# Side-chain substitutions in a minibinder against phosphoglycolate phosphatase

The target was a phosphoglycolate phosphatase from Gammaproteobacteria, or possibly one domain of it. The site comprised a helix bearing leucine, histidine, arginine and glutamate side chains, a neighbouring strand with a tryptophan, and a long loop rich in acidic residues.

Target sequence: MAKIYLFDWGGTLMVNPPEMKGKMCEWEHVEAITGAHDTLALLSQQGCKLYVATGAGDSSEADIVAAFKRVGLDEYILGYFCQSNLGIGKGTAAYYQAIVDALGIDASEITMVGDILHRDIEPAIEAGLNAIWYTPDAPREEVSSDYQQVIHLSELCEL

Starting sequence of the 64-residue binder: QAKLTEEQEKQELAERLAEKGKNSKLFKIYKSYLKMLKKKAKEKGDEKAYRMYKFLEPELKKYQ

Folding the sequences together gives this model.
């Protein structure tokens, strides 16, 4: 059975310094998160279906695709969910329910990967998705049985 | 918004914590995470951990 992944954008797949302003696709320099290329490539080879799920409000779907093209990650992504194409911002279960509805797939078959617990993980679980909290800045600790924790994206390939 | 401002991110966190309450799983997990971040920031000089600590600590402290 092919797994279905939703990935957050900034801080999960692409480097997103807090001081940078404006649309990422227009930044002078953009960068993939360490291990993102190899991870998405291998998950795609395993038959996984990969999507982006972002709360980006200023970036249209085309803007997000442009940013992913600049780092060569776009070839692995089947679709991009964002505020402009869902009509709902990230941060609540309703956002993830809209994605479930758009995909037409049982929520329990979808896994959200993101770095912000209250925005990416808890709301996805509330909507019935599986979730993986990506925490490159902290050691692994057992803090909840409701989701998994990875420190490096490549760990996704061993699940 | 493609990227929330720091103020919008703090407001989002505050609203989620208020919605869930101090006895919630979210609050308990963030308390544990804060301890790990403080340790990593102080004992290992980790700048990213320090920034996350400074983001979370004021919001969690409101519930003491």
């Amino acid at each position: 059975m092919a797994k279905i992944y939703l990935f957050d954008w900034g801080g999960t797949l692409m480097v997103n310094p807090p001081e940078m302003k404006g649309k990422m696709c227009e930044w002078e320099h953009v960068e993939a998160i360490t291990g993102a290329h190899d991870t998405l490539a291998l998950l795609s080879q395993q038959g996984c279906k990969l999507y982006v799920a972002t709360g980006a409000g200023d970036s249209s779907e085309a803007d997000i695709v442009a940013a992913f093209k600049r780092v060569g990650l776009d070839e692995y992504i089947l679709g991009y969910f964002c505020q402009s194409n869902l009509g709902i911002g990230k941060g609540t279960a309703a956002y993830y329910q809209a994605i479930v509805d758009a995909l037409g797939i049982d929520a329990s078959e979808i896994t959200m990967v993101g770095d912000i617990l209250h925005r990416d993980i808890e709301p996805a679980i509330e909507a019935g998705l599986n979730a993986i909290w990506y925490t490159p800045d902290a050691p692994r600790e057992e803090v909840s049985s409701d989701y998994q924790q990875v420190i490096h994206l490549s760990e996704l390939c061993e699940l | 918004q493609a990227k929330l401002t720091e103020e919008q991110e703090k407001q989002e966190l505050a609203e989620r914590l208020a919605e869930k309450g101090k006895n919630s799983k979210l609050f308990k997990i963030y308390k544990s995470y804060l301890k790990m971040l403080k340790k990593k920031a102080k004992e290992k000089g980790d700048e990213k951990a320090y920034r996350m600590y400074k983001f979370l600590e004021p919001e969690l402290k409101k519930y003491q």

In the starting model, the binder's first helix lay against target His118, Arg119 and Glu126, while its second ran past target Leu117 and Trp133 to the acidic loop. All structures and changes in binding described here were computed, and none was checked by experiment. Each trial made one substitution in the template, meaning the best design up to that point, and was judged against it.

## Trial 1: Glu9Arg

Binder Glu9, in the first helix, only grazed target Arg119. Reversing its charge with arginine lowered the predicted affinity, and the template was kept. The variant could not be placed reliably on the target, so repulsion between the two arginines was only a possible explanation.

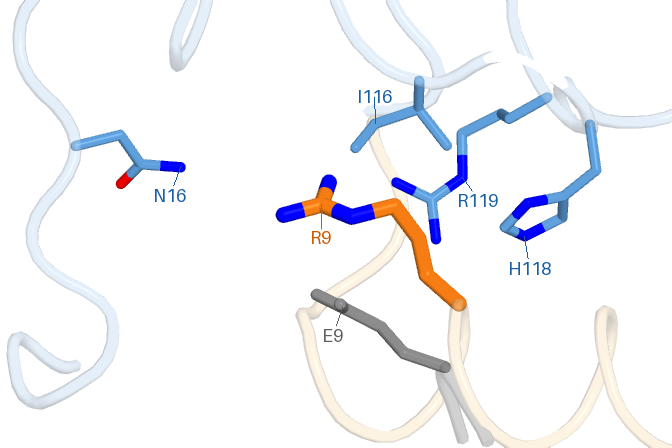
Glu9Arg overlaid on the template's pose near target Asn16, Ile116, His118 and Arg119, with the old side chain gray, the new one orange and target residues blue. The close-ups each come from a single predicted structure, whose polar contacts are dashed; the text follows the consensus of the predictions, so the two can differ.

## Trial 2: Lys48Phe

Lys48, in the binder's third helix, rested against target Asp137. With phenylalanine there, predicted affinity was far lower and no dependable binding arrangement emerged. An amine suits the neighbourhood of a carboxylate better than a nonpolar ring does, which may explain the loss. Lysine stayed.

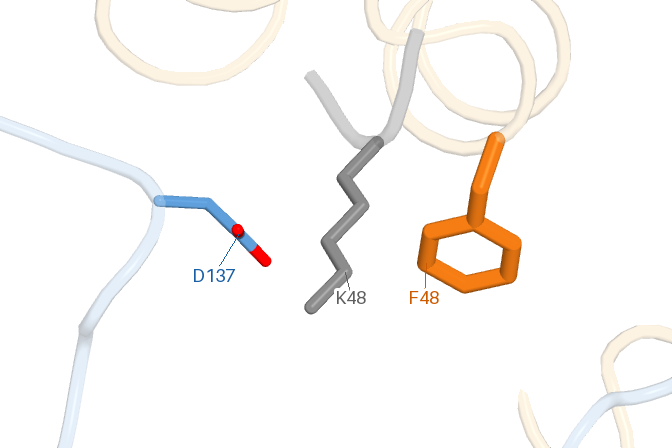
Lys48Phe overlaid on the template's pose beside target Asp137.

## Trial 3: Phe55Thr

Threonine replaced Phe55, a third-helix binder residue in marginal contact with target His118. Predicted affinity was essentially unchanged, and the substitution was not adopted. Thr55 made no lasting target contact, and the binder shifted. Among other changes, its Leu4 met target Ile116 and Arg119, while its Leu13 and Tyr33 left target His118 and Ala138, respectively. These gains and losses may have balanced.

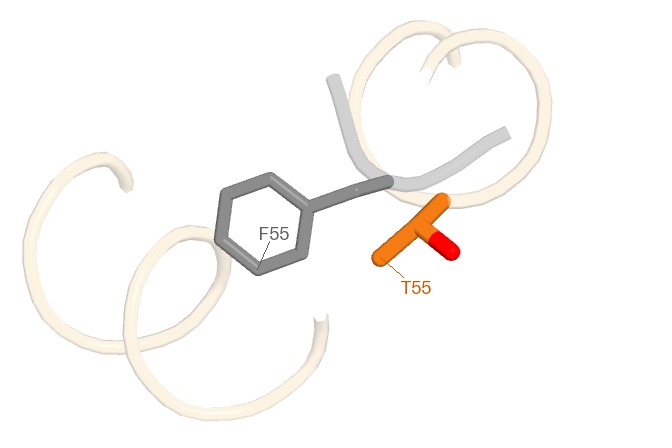
Phe55Thr, with the template overlaid on the variant's pose and no target residue near enough to draw.

## Trial 4: Tyr33Leu

Tyr33, in the binder's second helix, lay against target Trp133 and Ala138. Leucine gave a much lower predicted affinity and was discarded. The model offered no trustworthy complex, but a shorter, branched side chain probably could not reproduce the broad contact of an aromatic ring with tryptophan.

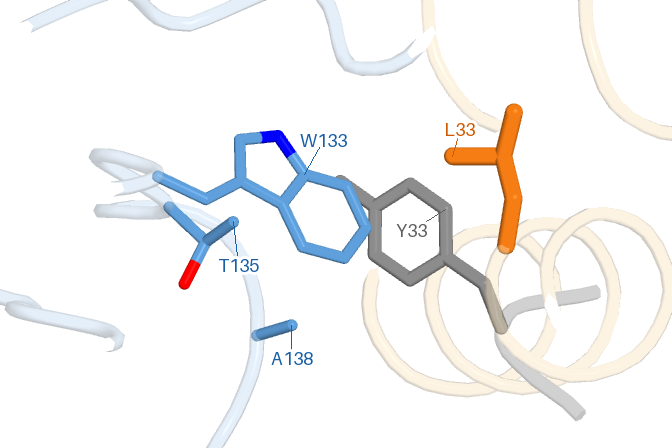
Tyr33Leu overlaid on the template's pose near target Trp133, Thr135 and Ala138.

## Trial 5: Glu12Tyr

From the first helix, binder Glu12 touched target His118 and formed a salt bridge with target Arg119. Predicted affinity fell sharply when tyrosine took its place, so glutamate was retained. The variant's position was uncertain. Its bulky, neutral side chain could not form the salt bridge, a likely cause of the decline.

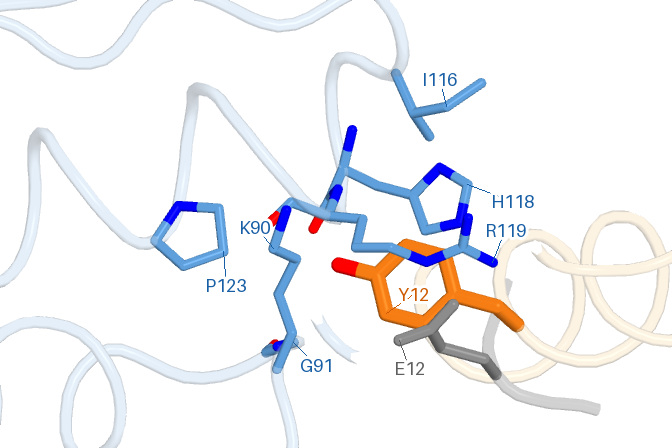
Glu12Tyr overlaid on the template's pose near target Ile116, His118, Arg119 and Pro123.

## Trial 6: Leu13Lys

The adjacent binder residue, Leu13, also leaned on target His118. The lysine variant had a far lower predicted affinity, lacked a well-defined placement and was set aside. Since the His118 contact had been lost at no evident cost in trial 3, the trouble may have come from introducing a charge where nonpolar packing was needed.

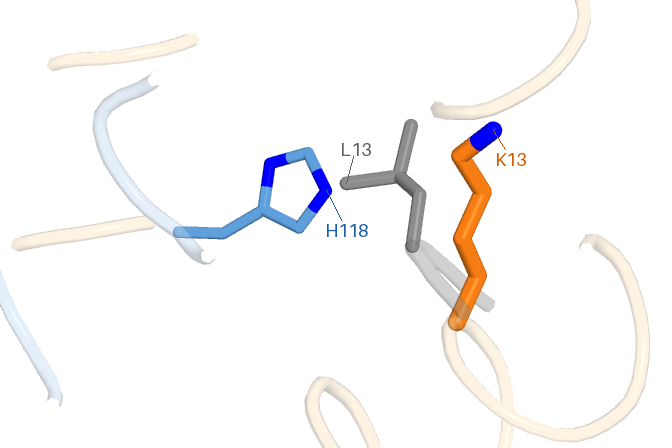
Leu13Lys overlaid on the template's pose beside target His118.

## Trial 7: Lys3Gln

Lys3, in the binder's N-terminal loop, touched target Asn16 and Trp27 and hydrogen-bonded to Asn16 and the backbone of Pro17. Glutamine left predicted affinity about the same, and the template stood. Gln3 kept only the packing against Asn16, suggesting that the other interactions contributed little.

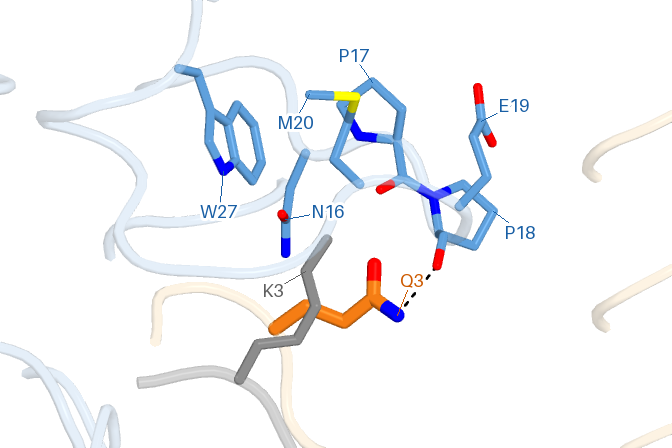
Lys3Gln with target Asn16, Pro17, Pro18 and Trp27.

## Trial 8: Tyr33Met

Binder Tyr33, the partner of target Trp133 and Ala138, was next changed to methionine. Predicted affinity was much lower, and tyrosine remained. No reliable complex was obtained. Methionine is long and adaptable, but it presumably lacked the flat, rigid surface that this patch favored.

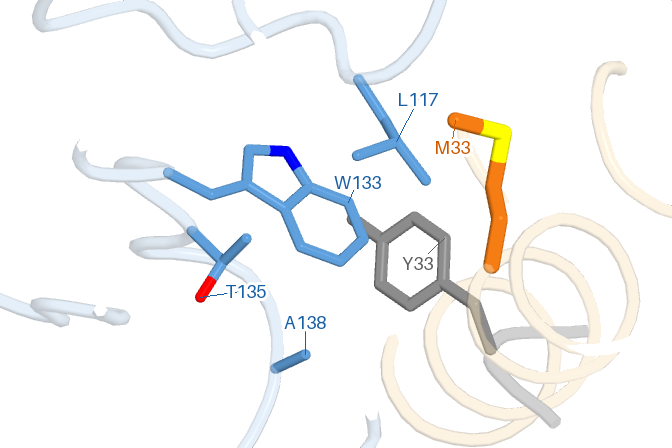
Tyr33Met overlaid on the template's pose near target Leu117, Trp133, Thr135 and Ala138.

## Trial 9: Tyr33Ile

Isoleucine was placed at the same binder position, where tyrosine met target Trp133 and Ala138. The result was a far lower predicted affinity, with no convincing placement, and the variant was dropped. Together with leucine and methionine, it implied that hydrophobicity alone was insufficient, although the roles of tyrosine's ring, size and hydroxyl were not separated.

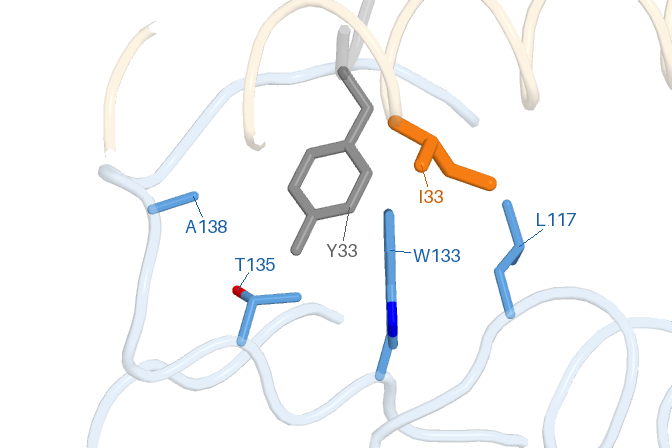
Tyr33Ile overlaid on the template's pose near target Leu117, Trp133, Thr135 and Ala138.

## Trial 10: Leu26Val

Leu26, in the binder's second helix, contacted target Leu117, His118 and Glu122. Shortening it to valine made predicted affinity far higher, and this variant became the template.

Val26 touched only Glu122, and the binder settled into a different position. Binder Leu4 now packed against target Arg119, binder Arg16 reached target Pro123, and binder Glu12 hydrogen-bonded to target His118. Meanwhile, binder Tyr30 lost its hydrogen bonds to His118, and binder Tyr33 parted from target Ala138. The smaller side chain may have let the first helix seat more favorably, so that a residue with fewer contacts of its own served the whole interface better.

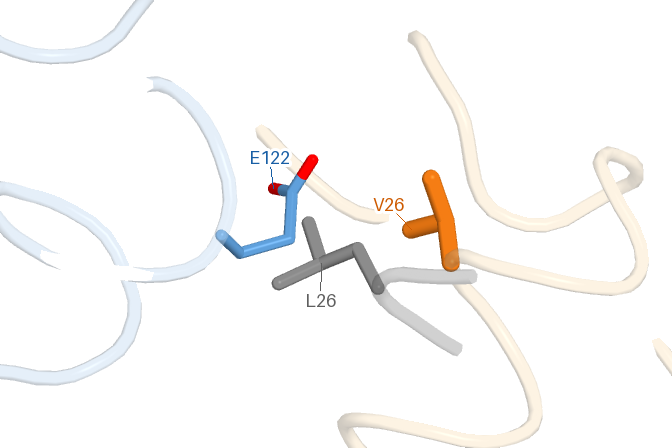
Leu26Val beside target Glu122, with the earlier binder overlaid on the variant's pose.

## Trial 11: Glu9Gln

In the Val26 template, binder Glu9 lightly brushed target His118. Its neutral counterpart, glutamine, lowered predicted affinity and was not kept. Gln9 brushed His118 in the same way, so the contacts did not explain the result. Both substitutions at this position removed a negative charge, hinting that the charge itself was useful.

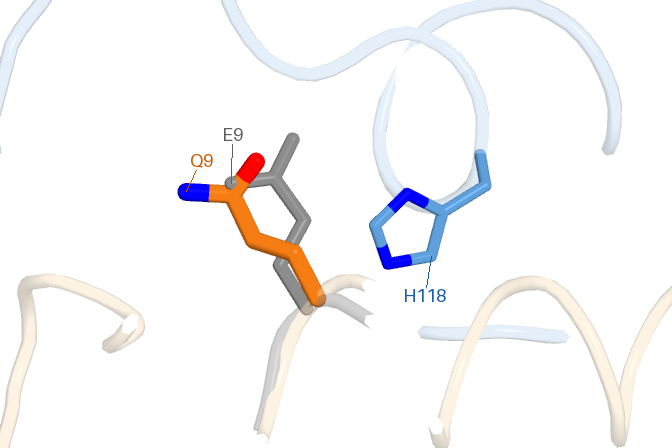
Glu9Gln with target His118.

## Trial 12: Ser32Arg

Ser32, in the binder's second helix, scarcely reached target Val143 and Tyr147. Predicted affinity was higher with arginine, which joined Val26 in the template.

Arg32 formed a salt bridge with target Glu141, lay against Ser144, and hydrogen-bonded to Tyr147 and the backbone of Glu142. Elsewhere, binder Gln1 gained a contact with target Trp9. Arginine's length probably spanned a gap that serine could not, bringing a positive charge and hydrogen-bond donors to the acidic loop.

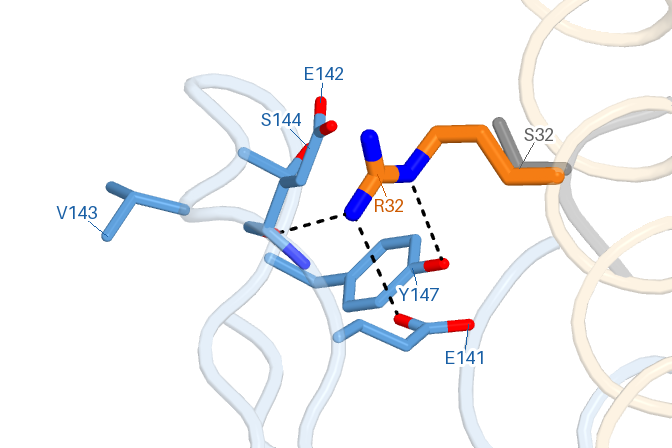
Ser32Arg with target Glu141, Glu142, Val143, Ser144 and Tyr147.

## Trial 13: Arg32Tyr

Binder Arg32, with its links to target Glu141, Glu142, Ser144 and Tyr147, was then exchanged for tyrosine. A large drop in predicted affinity followed, and arginine was retained. The variant's contacts could not be assigned with confidence. Being larger than serine was apparently not enough, and the loop seemed to favor a flexible, positively charged partner.

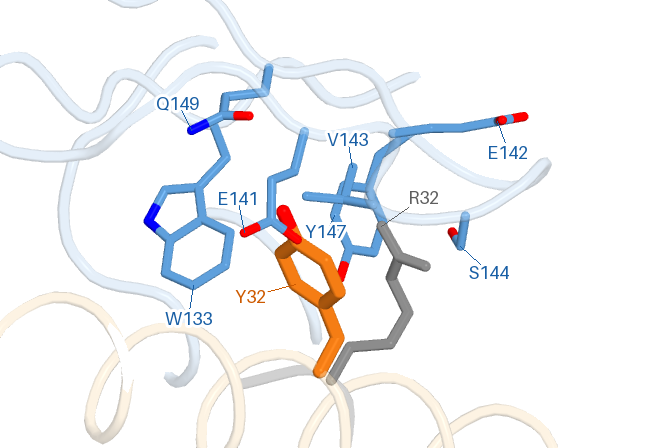
Arg32Tyr with target Trp133, Glu141, Glu142, Ser144 and Tyr147.

## Trial 14: Met36Lys

One turn farther along the helix, binder Met36 nestled against target Trp133, Ala138 and Glu141. Lysine brought a much lower predicted affinity and was rejected. No credible bound arrangement was found. Although Glu141 offered an opposite charge, the cost of removing water from an amine beside tryptophan and alanine may have outweighed any attraction.

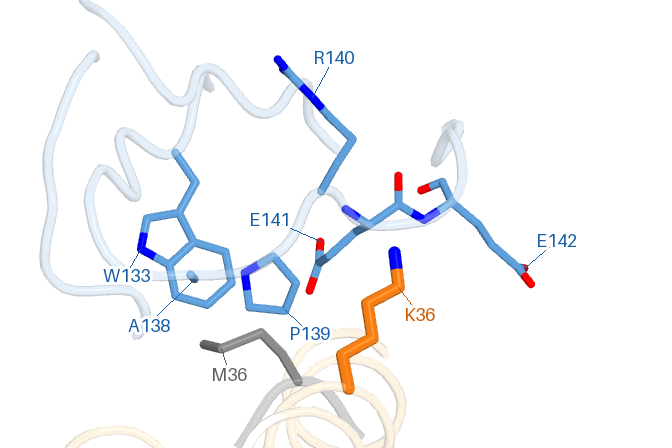
Met36Lys overlaid on the template's pose near target Trp133, Ala138 and Glu141.

## Trial 15: Lys39Tyr

Lys39, also in the binder's second helix, touched target Pro139. On changing it to tyrosine, predicted affinity was far lower, and the template was left as it was. Tyr39 contacted both Ala138 and Pro139, but binder Leu4 and Glu12 lost their packing against target Ile116 and His118, respectively, and binder Lys28 lost its salt bridge with target Asp146. Accommodating the ring, or losing the charge, may have disturbed the wider interface.

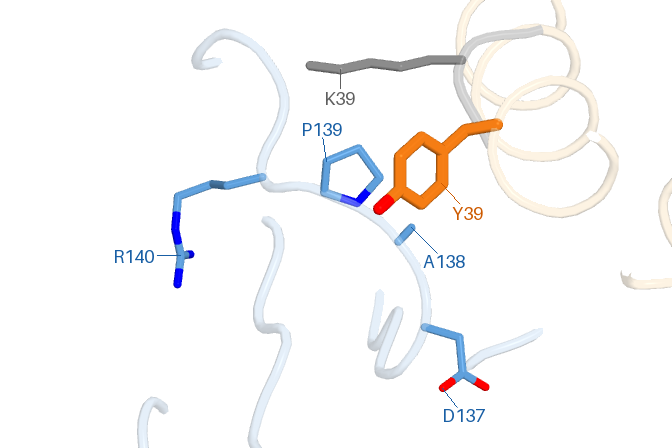
Lys39Tyr with target Asp137, Ala138, Pro139 and Arg140.

## Trial 16: Lys39Pro

Proline was substituted for the same binder lysine, opposite target Pro139. This too lowered predicted affinity greatly, and lysine stayed. Pro39 had no persistent target contact, and binder Ile29 drew away from target Asp146. Proline lacks a backbone amide hydrogen and may have distorted the helix. Like tyrosine, it also removed a positive charge near the acidic loop, a possible common cause.

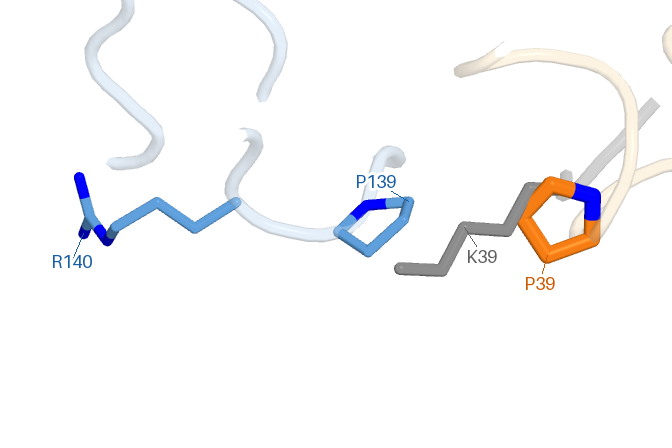
Lys39Pro with target Pro139 and Arg140.

## Trial 17: Gln1Ser

The binder's first residue, Gln1, touched target Trp9 and Met24 and hydrogen-bonded through its backbone to target Asp58. Serine made no appreciable difference to predicted affinity and was not carried forward. Ser1 instead hydrogen-bonded to target Asp8 and, through its backbone, to Asn16. The terminus was probably mobile enough to trade one set of partners for another.

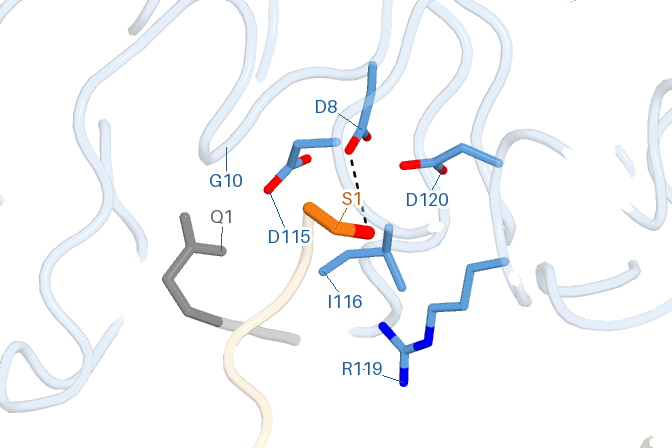
Gln1Ser near target Asp8, Gly10, Asp115 and Asp120, with the template overlaid on the variant's pose.

## Trial 18: Met36Phe

Phenylalanine replaced binder Met36, which lay against target Trp133, Ala138 and Glu141. The variant had a higher predicted affinity and became the template.

Phe36 kept those partners and added target Thr135. Binder Lys39 gained a hydrogen bond to the backbone of target Arg140, while binder Ile29 and Lys40 lost contact with target Leu117 and Asp137, respectively. A broad, rigid ring probably covered this largely nonpolar patch better than methionine did, a reading consistent with the poor result for lysine.

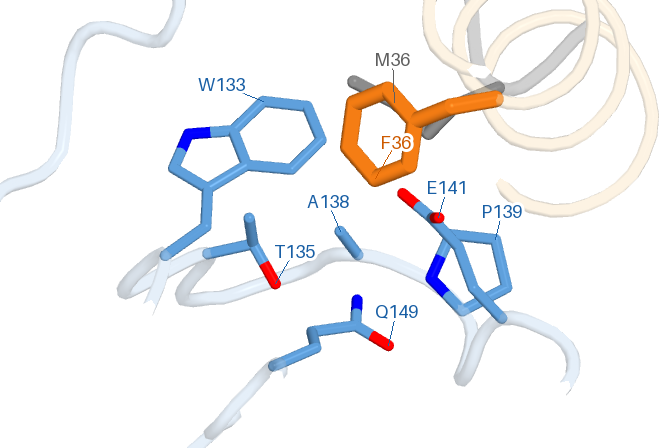
Met36Phe with target Trp133, Thr135, Ala138 and Glu141.

## The resulting design and the target's preferences

The best design was Leu26Val + Ser32Arg + Met36Phe. Its predicted affinity was far higher than that of the starting binder, and its interface was modelled with confidence.

Final sequence: QAKLTEEQEKQELAERLAEKGKNSKVFKIYKRYLKFLKKKAKEKGDEKAYRMYKFLEPELKKYQ

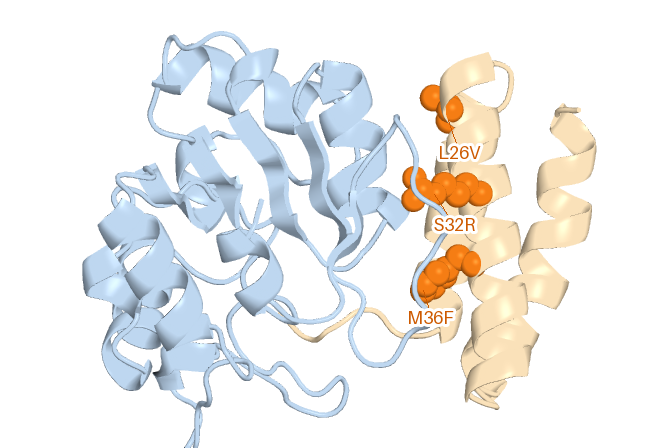
The whole final complex, with the target pale blue, the binder pale orange and the side chains of Leu26Val + Ser32Arg + Met36Phe as orange spheres.

Against the target's helix, the predictions favored glutamate at binder position 12, paired with target Arg119, a nonpolar leucine at 13 beside target His118, and the compact valine over leucine at 26. In the final model, binder Arg16 and Lys20 also formed salt bridges with this helix's glutamates, and binder Ile29 and Tyr30 packed against it, although these positions were never varied.

Around target Trp133, the predictions favored aromatic binder residues, tyrosine at 33 and phenylalanine at 36. Along the acidic loop, they favored long, positively charged side chains, with arginine at binder position 32 and lysines at 39 and 48. Positions 1, 3 and 55 each tolerated the one alternative tried.

The changes to avoid in the binder, according to the predictions, were loss of the negative charge at 9 or 12, lysine at the packing positions 13 and 36, aliphatic replacements at 33, aromatic rings in place of the basic residues at 32, 39 and 48, and proline within the helix at 39.